# Mutations in a nanobody designed against a Nostoc CVNH domain-containing protein

The target is a CVNH domain-containing protein from Nostoc.

Target sequence: MFRNLKNTFKIISVLSPVLLATFFIKPDVALAGRFSETCSFIFGFPADGRYQMRADCVDKAGNRKKTSIDISDYIANYNGNLAWASLGKFHESCEGIEVDDNKLKAKCKDVTGALKDTSINLDEKISNQDGVLAADF

Starting nanobody, numbered sequentially along the chain: QVQLQESGGGLVQAGGSLRLSCAASGSISRIKINGWYRQAPGKEREFVAAINRGGDTNYADSVKGRFTISRDNAKNTVYLQMNSLKPEDTAVYYCAVFLRGADARWYWGQGTQVTVSS

The two are predicted to dock like this:
Amino acid sequence: MFRNLKNTFKIISVLSPVLLATFFIKPDVALAGRFSETCSFIFGFPADGRYQMRADCVDKAGNRKKTSIDISDYIANYNGNLAWASLGKFHESCEGIEVDDNKLKAKCKDVTGALKDTSINLDEKISNQDGVLAADF
Amino acid sequence: QVQLQESGGGLVQAGGSLRLSCAASGSISRIKINGWYRQAPGKEREFVAAINRGGDTNYADSVKGRFTISRDNAKNTVYLQMNSLKPEDTAVYYCAVFLRGADARWYWGQGTQVTVSS
Repeated sequence: MFRNLKNTFKIISVLSPVLLATFFIKPDVALAGRFSETCSFIFGFPADGRYQMRADCVDKAGNRKKTSIDISDYIANYNGNLAWASLGKFHESCEGIEVDDNKLKAKCKDVTGALKDTSINLDEKISNQDGVLAADF
Repeated sequence: QVQLQESGGGLVQAGGSLRLSCAASGSISRIKINGWYRQAPGKEREFVAAINRGGDTNYADSVKGRFTISRDNAKNTVYLQMNSLKPEDTAVYYCAVFLRGADARWYWGQGTQVTVSS
């Protein structure tokens, strides 16, 4: 419920005197992200002009499944900073890339070509969907 | 820095077996992951197998059930046992390690040729 501050859309009129003072537009987004809570042996590597993450993730039956996701499809380098983006291709302008548990770490080029240390929390948008890694876009 | 030396490649008939070895020296205490990759002519290098410090393994779907990665920590050597080989397994096989630390990255060996004839 209180994962990743989603507090931008709260002020709307409501039905009762108490409800008119509060607005509750989303009951729960608990299913987004948080893959690292149920996955192990999490690592990344360059492959086929992409950057892939692999992990062993627990499915709903309790079995461990090997799964992968091309995180370069979902993360870009914006002026030396990693950020979520469609068709991001961050690996093309970053080096020293490491997946360390729930974090992607890298040294990424800014607009001048200088390398900046940067990281992004993969648990923000990567989830374990019944043993399969997926991005929440 | 780390030095990697692959061995054990060669020519084998389909259905056969080979065991690849990768001896590591240098900054071996920093190795977080040992792996094997392969590259067929005209193709990008692809993941084959990996093993972490705890002994957990991961395999590409194309080799699962046929290949086994293992490590002998006393010899600082990683092995790839390749059984039920197919012509599609023909490639240069690279030993690889991921070193942790300030300049974390993958380091690659020179490669060893595996050729599977039909």

None of these binders has been made or tested; their structures and binding effects are all predicted.

## Y59T

The Y59T variant is built from the starting design and is predicted to be the stronger binder. In CDR2, Y59 makes a backbone hydrogen bond to target R54, whereas T59 only grazes target R54 and K66. Binder N58 gains packing against target K66, so the smaller side chain may let its neighbour settle closer. This variant becomes the running best.

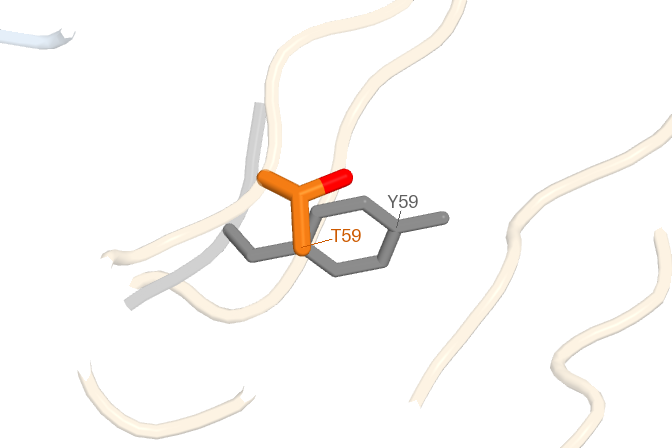
Y59T, with the old side chain gray and the new one orange; target residues, blue in close-ups, are too distant to appear. Dashes in these pictures mark polar contacts in a single prediction; the text counts only contacts that most of the models share.

## G54D

The G54D variant is expected to associate about as readily as the running best. Neither residue at this CDR2 position holds a lasting contact with the target, which may explain why the added charge matters little. Binder I33 loses its packing against target F41, and the mutation is not kept.

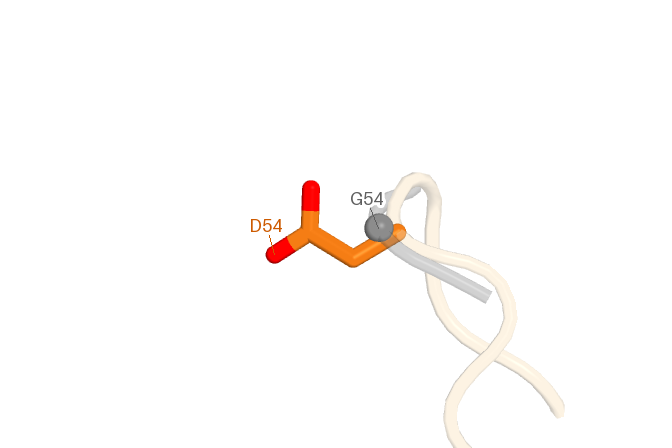
G54D, with no target residue near enough to draw.

## I33F

With the running best as the baseline, I33F lowers predicted affinity. Both side chains lie against target F41 and F43 from CDR1. In the binder framework, E44 gains hydrogen bonds to the backbone of target D48 and G49, but approaches the like charge of D48 and loses its salt bridge to target R50. The cost may lie in these distant changes rather than in the ring itself. I33 stays.

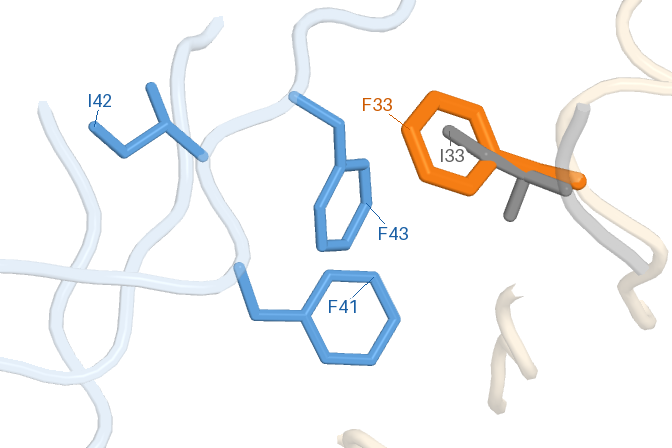
I33F beside target F41, I42 and F43.

## R30S

With R30S, modelled binding stays about where it was. Neither arginine nor serine steadily engages the target from this CDR1 position, and the loss of packing between binder I33 and target F41 carries no evident cost. The running best is unchanged.

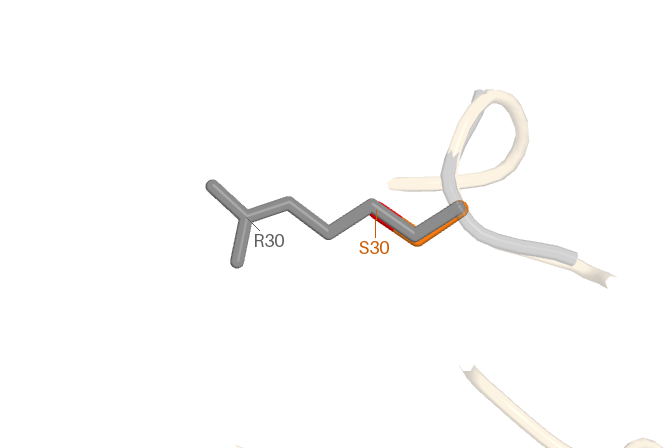
R30S, with no target residue within drawing distance.

## N52I

The predicted interaction of the N52I variant loses much strength against the running best. N52, in CDR2, rests on target F41, but the isoleucine variant cannot be placed reliably on the target. Its branched, nonpolar side chain may fit poorly here, although no contacts are available to confirm this. N52 is retained.

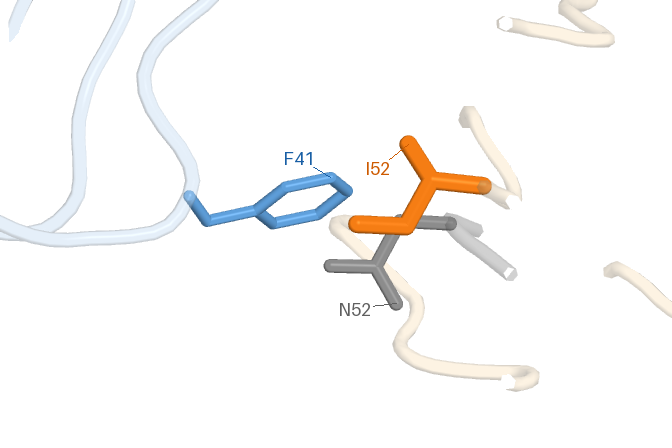
N52I beside target F41.

## N58Y

The computed affinity of the N58Y variant is higher than that of the running best. N58, in CDR2, lies against target F41, F43 and K66 and hydrogen-bonds to R54. Y58 instead packs against target F41, F43, F45 and R54, and its broad ring plausibly suits this aromatic patch.

The binder also shifts. Its D56 gains a salt bridge to target R64 while nearing the like-charged target D56, and its F98 meets target D100. Salt bridges from binder K32 to target E98 and binder E44 to target R50 disappear, as does packing between binder Y37 and target F45. N58Y joins Y59T in the running best.

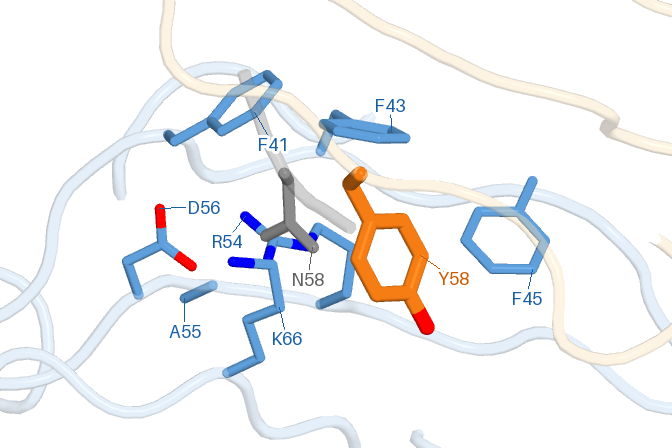
N58Y among target F41, F43, F45, R54 and K66.

## F98L

Built from the running best, the F98L variant is predicted to be the weaker binder. F98, in CDR3, packs against target D100, whereas leucine merely brushes target F43. Binder K32 loses its salt bridge to target D100, and binder R105 and W106 lose their contacts with target E98. The ring may therefore help position its surroundings, and F98 is kept.

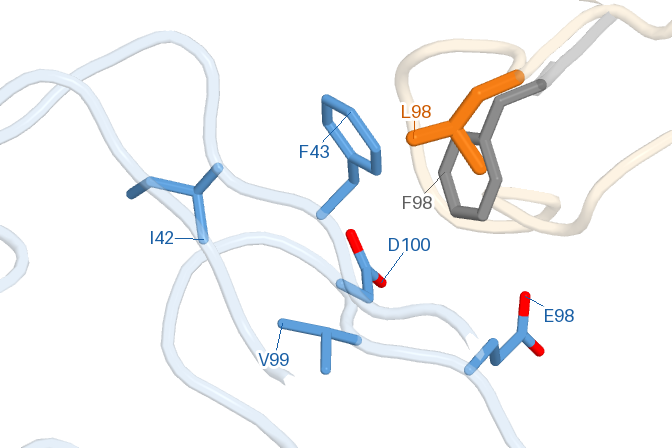
F98L near target F43, E98, V99 and D100.

## T59Y

The T59Y variant is expected to associate far less readily than the running best. T59 has no persistent target contact, yet restoring the original CDR2 tyrosine leaves no dependable binding arrangement. This agrees with Y59T and suggests that bulk here is unfavorable with either neighbour at position 58. Threonine remains.

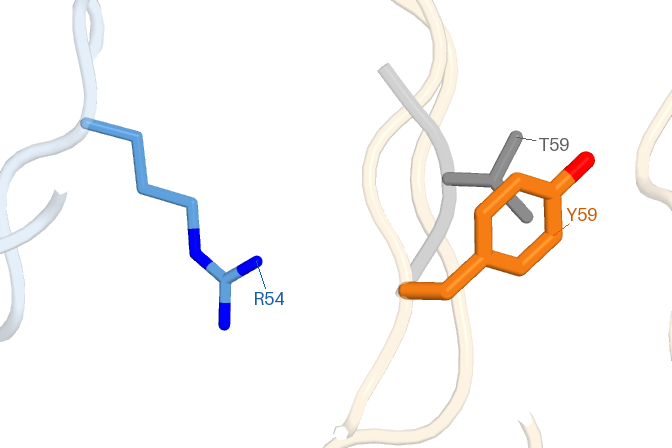
T59Y beside target R54.

## A50F

Relative to the running best, A50F sharply lowers predicted affinity. The methyl group of A50, in CDR2, sits against target F41 and F43, while the phenylalanine variant has no well-defined placement. There is probably too little room for a ring, however well its chemistry matches the patch. A50 stays.

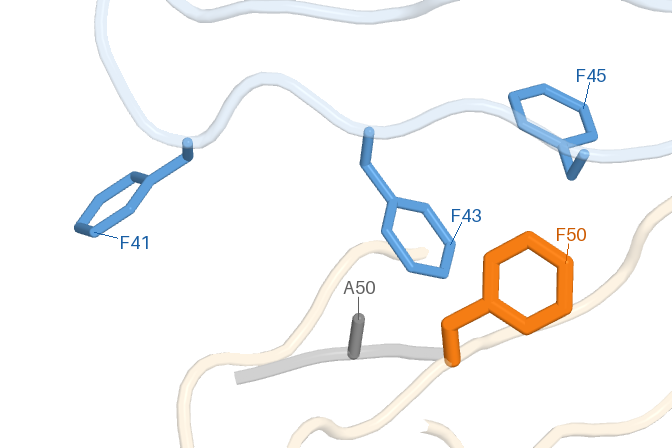
A50F facing target F41, F43 and F45.

## W106Y

In the case of W106Y, modelled binding gets much worse. W106, in CDR3, packs against target F43 and makes a backbone hydrogen bond to target E98; tyrosine only packs against E98. Binder A104 and R105 lose their packing against target D100 and E98 respectively, and binder D56 loses its salt bridge to target R64. The larger indole may be needed to reach the aromatic patch while the loop stays seated. The mutation is dropped.

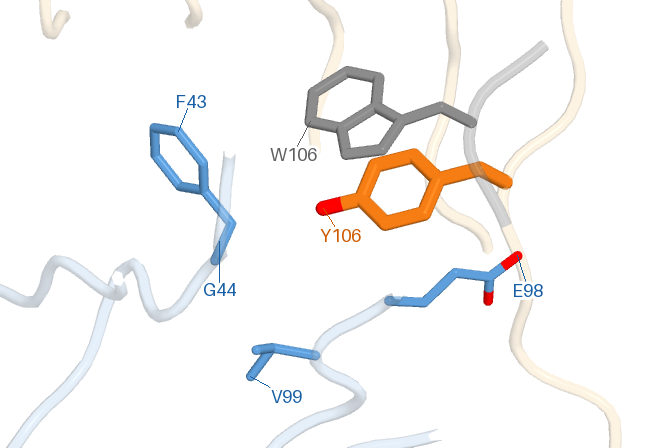
W106Y with target F43, G44, E98 and V99.

## A104W

The predicted interaction of the A104W variant is far weaker than that of the running best. A104, in CDR3, lies against target D100 and makes a backbone hydrogen bond to target K105. With tryptophan, no reliable complex emerges, perhaps because its bulk prevents such a close approach. Alanine is retained.

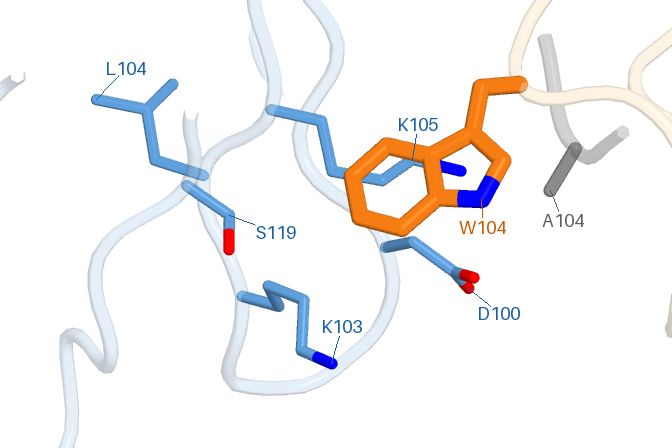
A104W laid onto the earlier design's pose, near target D100, K103, L104 and K105.

## D56E

The computed affinity of the D56E variant is lower than that of the running best. In CDR2, either acid touches target F41, forms a salt bridge with target R64 and sits near the like charge of target D56. However, binder Y58 loses its packing against target F43. The longer side chain may disturb that neighbour, but the contacts offer no firm explanation. Binder D56 stays.

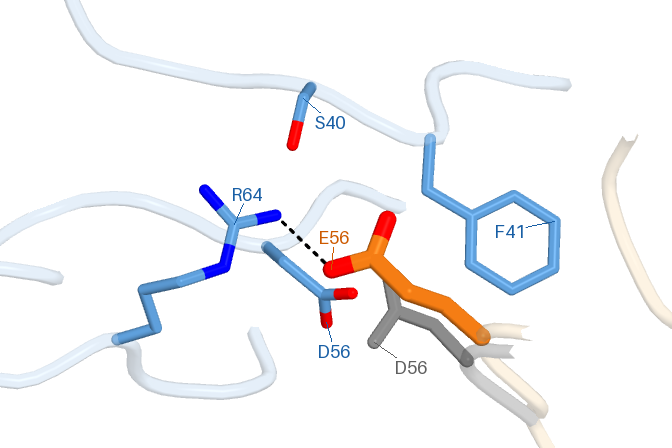
D56E beside target S40, F41, D56 and R64.

## I33F

Built this time from the running best that carries N58Y, the I33F variant is predicted to be the stronger binder. I33 contacts target F41 and F43, and F33 extends this CDR1 packing to target I42. The wider coverage apparently outweighs losing both the salt bridge from binder D56 to target R64 and the packing of binder Y58 against target F43. The same mutation was unfavorable earlier, so the shift accompanying N58Y may be what lets the ring contribute. I33F is carried forward.

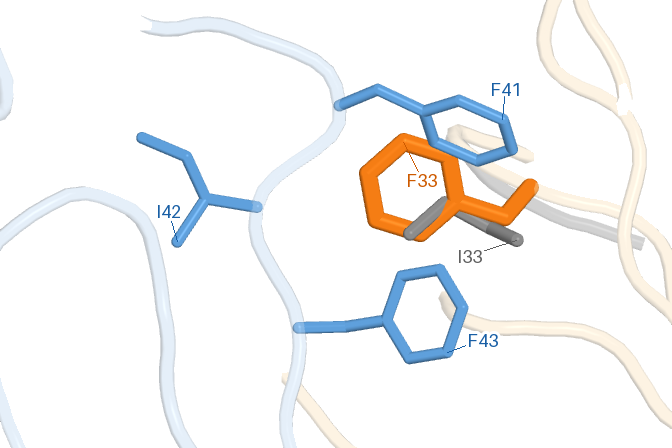
I33F with target F41, I42 and F43.

## F98R

The F98R variant is expected to associate less readily than the running best. Arginine replaces the CDR3 ring's packing against target D100 with a salt bridge to target E98 and a hydrogen bond to the backbone of target V99. Binder K32 loses its salt bridge to target D100, and binder A104 its backbone hydrogen bond to target K105. As with F98L, removing the ring seems to unsettle nearby contacts, even though the new charge complements the target. F98 remains.

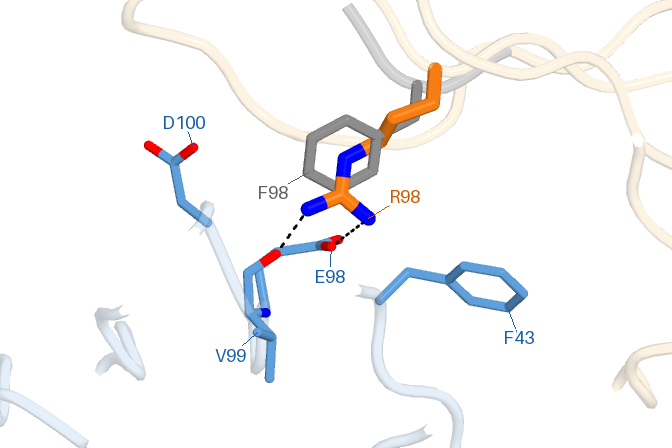
F98R near target F43, E98, V99 and D100.

## A104Q

Against the running best, A104Q greatly lowers predicted affinity. Glutamine preserves the CDR3 packing against target D100 but loses the backbone hydrogen bond to target K105. Binder F98 also leaves target D100, although binder D56 regains its salt bridge to target R64. Together with A104W, this suggests that the loop needs a small residue here. The mutation is not kept.

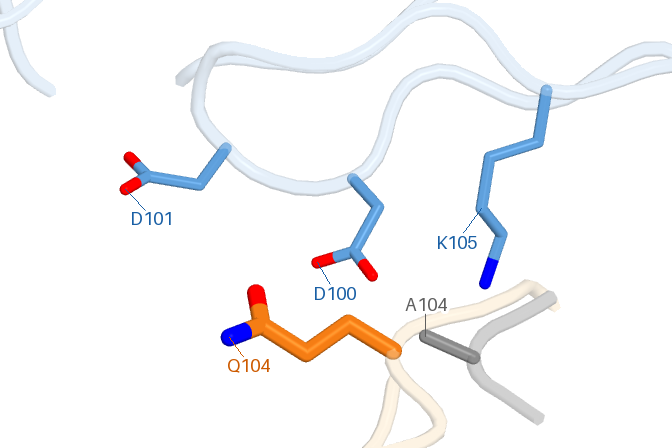
A104Q beside target D100, D101 and K105.

## The final design: I33F, N58Y and Y59T

The best design overall carries I33F, N58Y and Y59T. It is predicted to bind far better than the starting nanobody, and its interface is modelled with confidence.

Final sequence: QVQLQESGGGLVQAGGSLRLSCAASGSISRIKFNGWYRQAPGKEREFVAAINRGGDTYTADSVKGRFTISRDNAKNTVYLQMNSLKPEDTAVYYCAVFLRGADARWYWGQGTQVTVSS

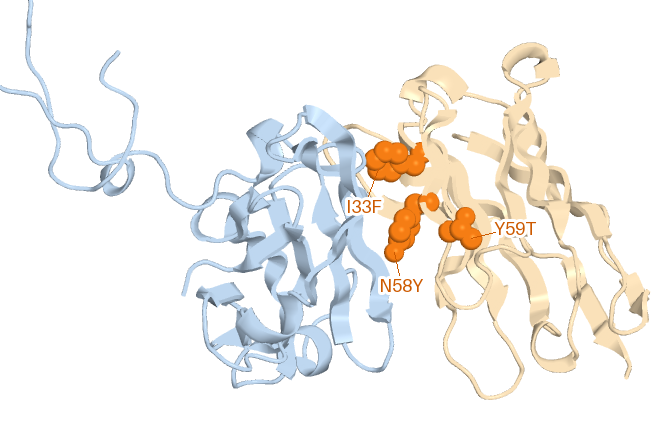
The final complex, with the target pale blue, the binder pale orange and the side chains that differ from the start as orange spheres.

## What the target wants from a binder

The predictions favor aromatic coverage of the target's hydrophobic patch at F41, I42, F43 and F45. Binder F33, F47, Y58 and W106 supply it, although F33 helps only in the design that already has Y58. Around these rings, CDR2 does best with compact residues: alanine over phenylalanine at 50, asparagine over isoleucine at 52, aspartate over glutamate at 56 and threonine over tyrosine at 59.

Along target E98, D100 and K105, the predictions favor keeping CDR3 intact, with phenylalanine at binder position 98, a small alanine at 104 and tryptophan at 106. The last two make backbone hydrogen bonds, while binder K32 pairs with target D100 and binder R105 rests on target E98.

The changes to avoid are added bulk at binder positions 50, 59 and 104, and replacement of the rings at 98 and 106, even by arginine at 98 with its new salt bridge. The mutations tried at binder positions 30 and 54, which lack steady target contacts, offer no predicted gain.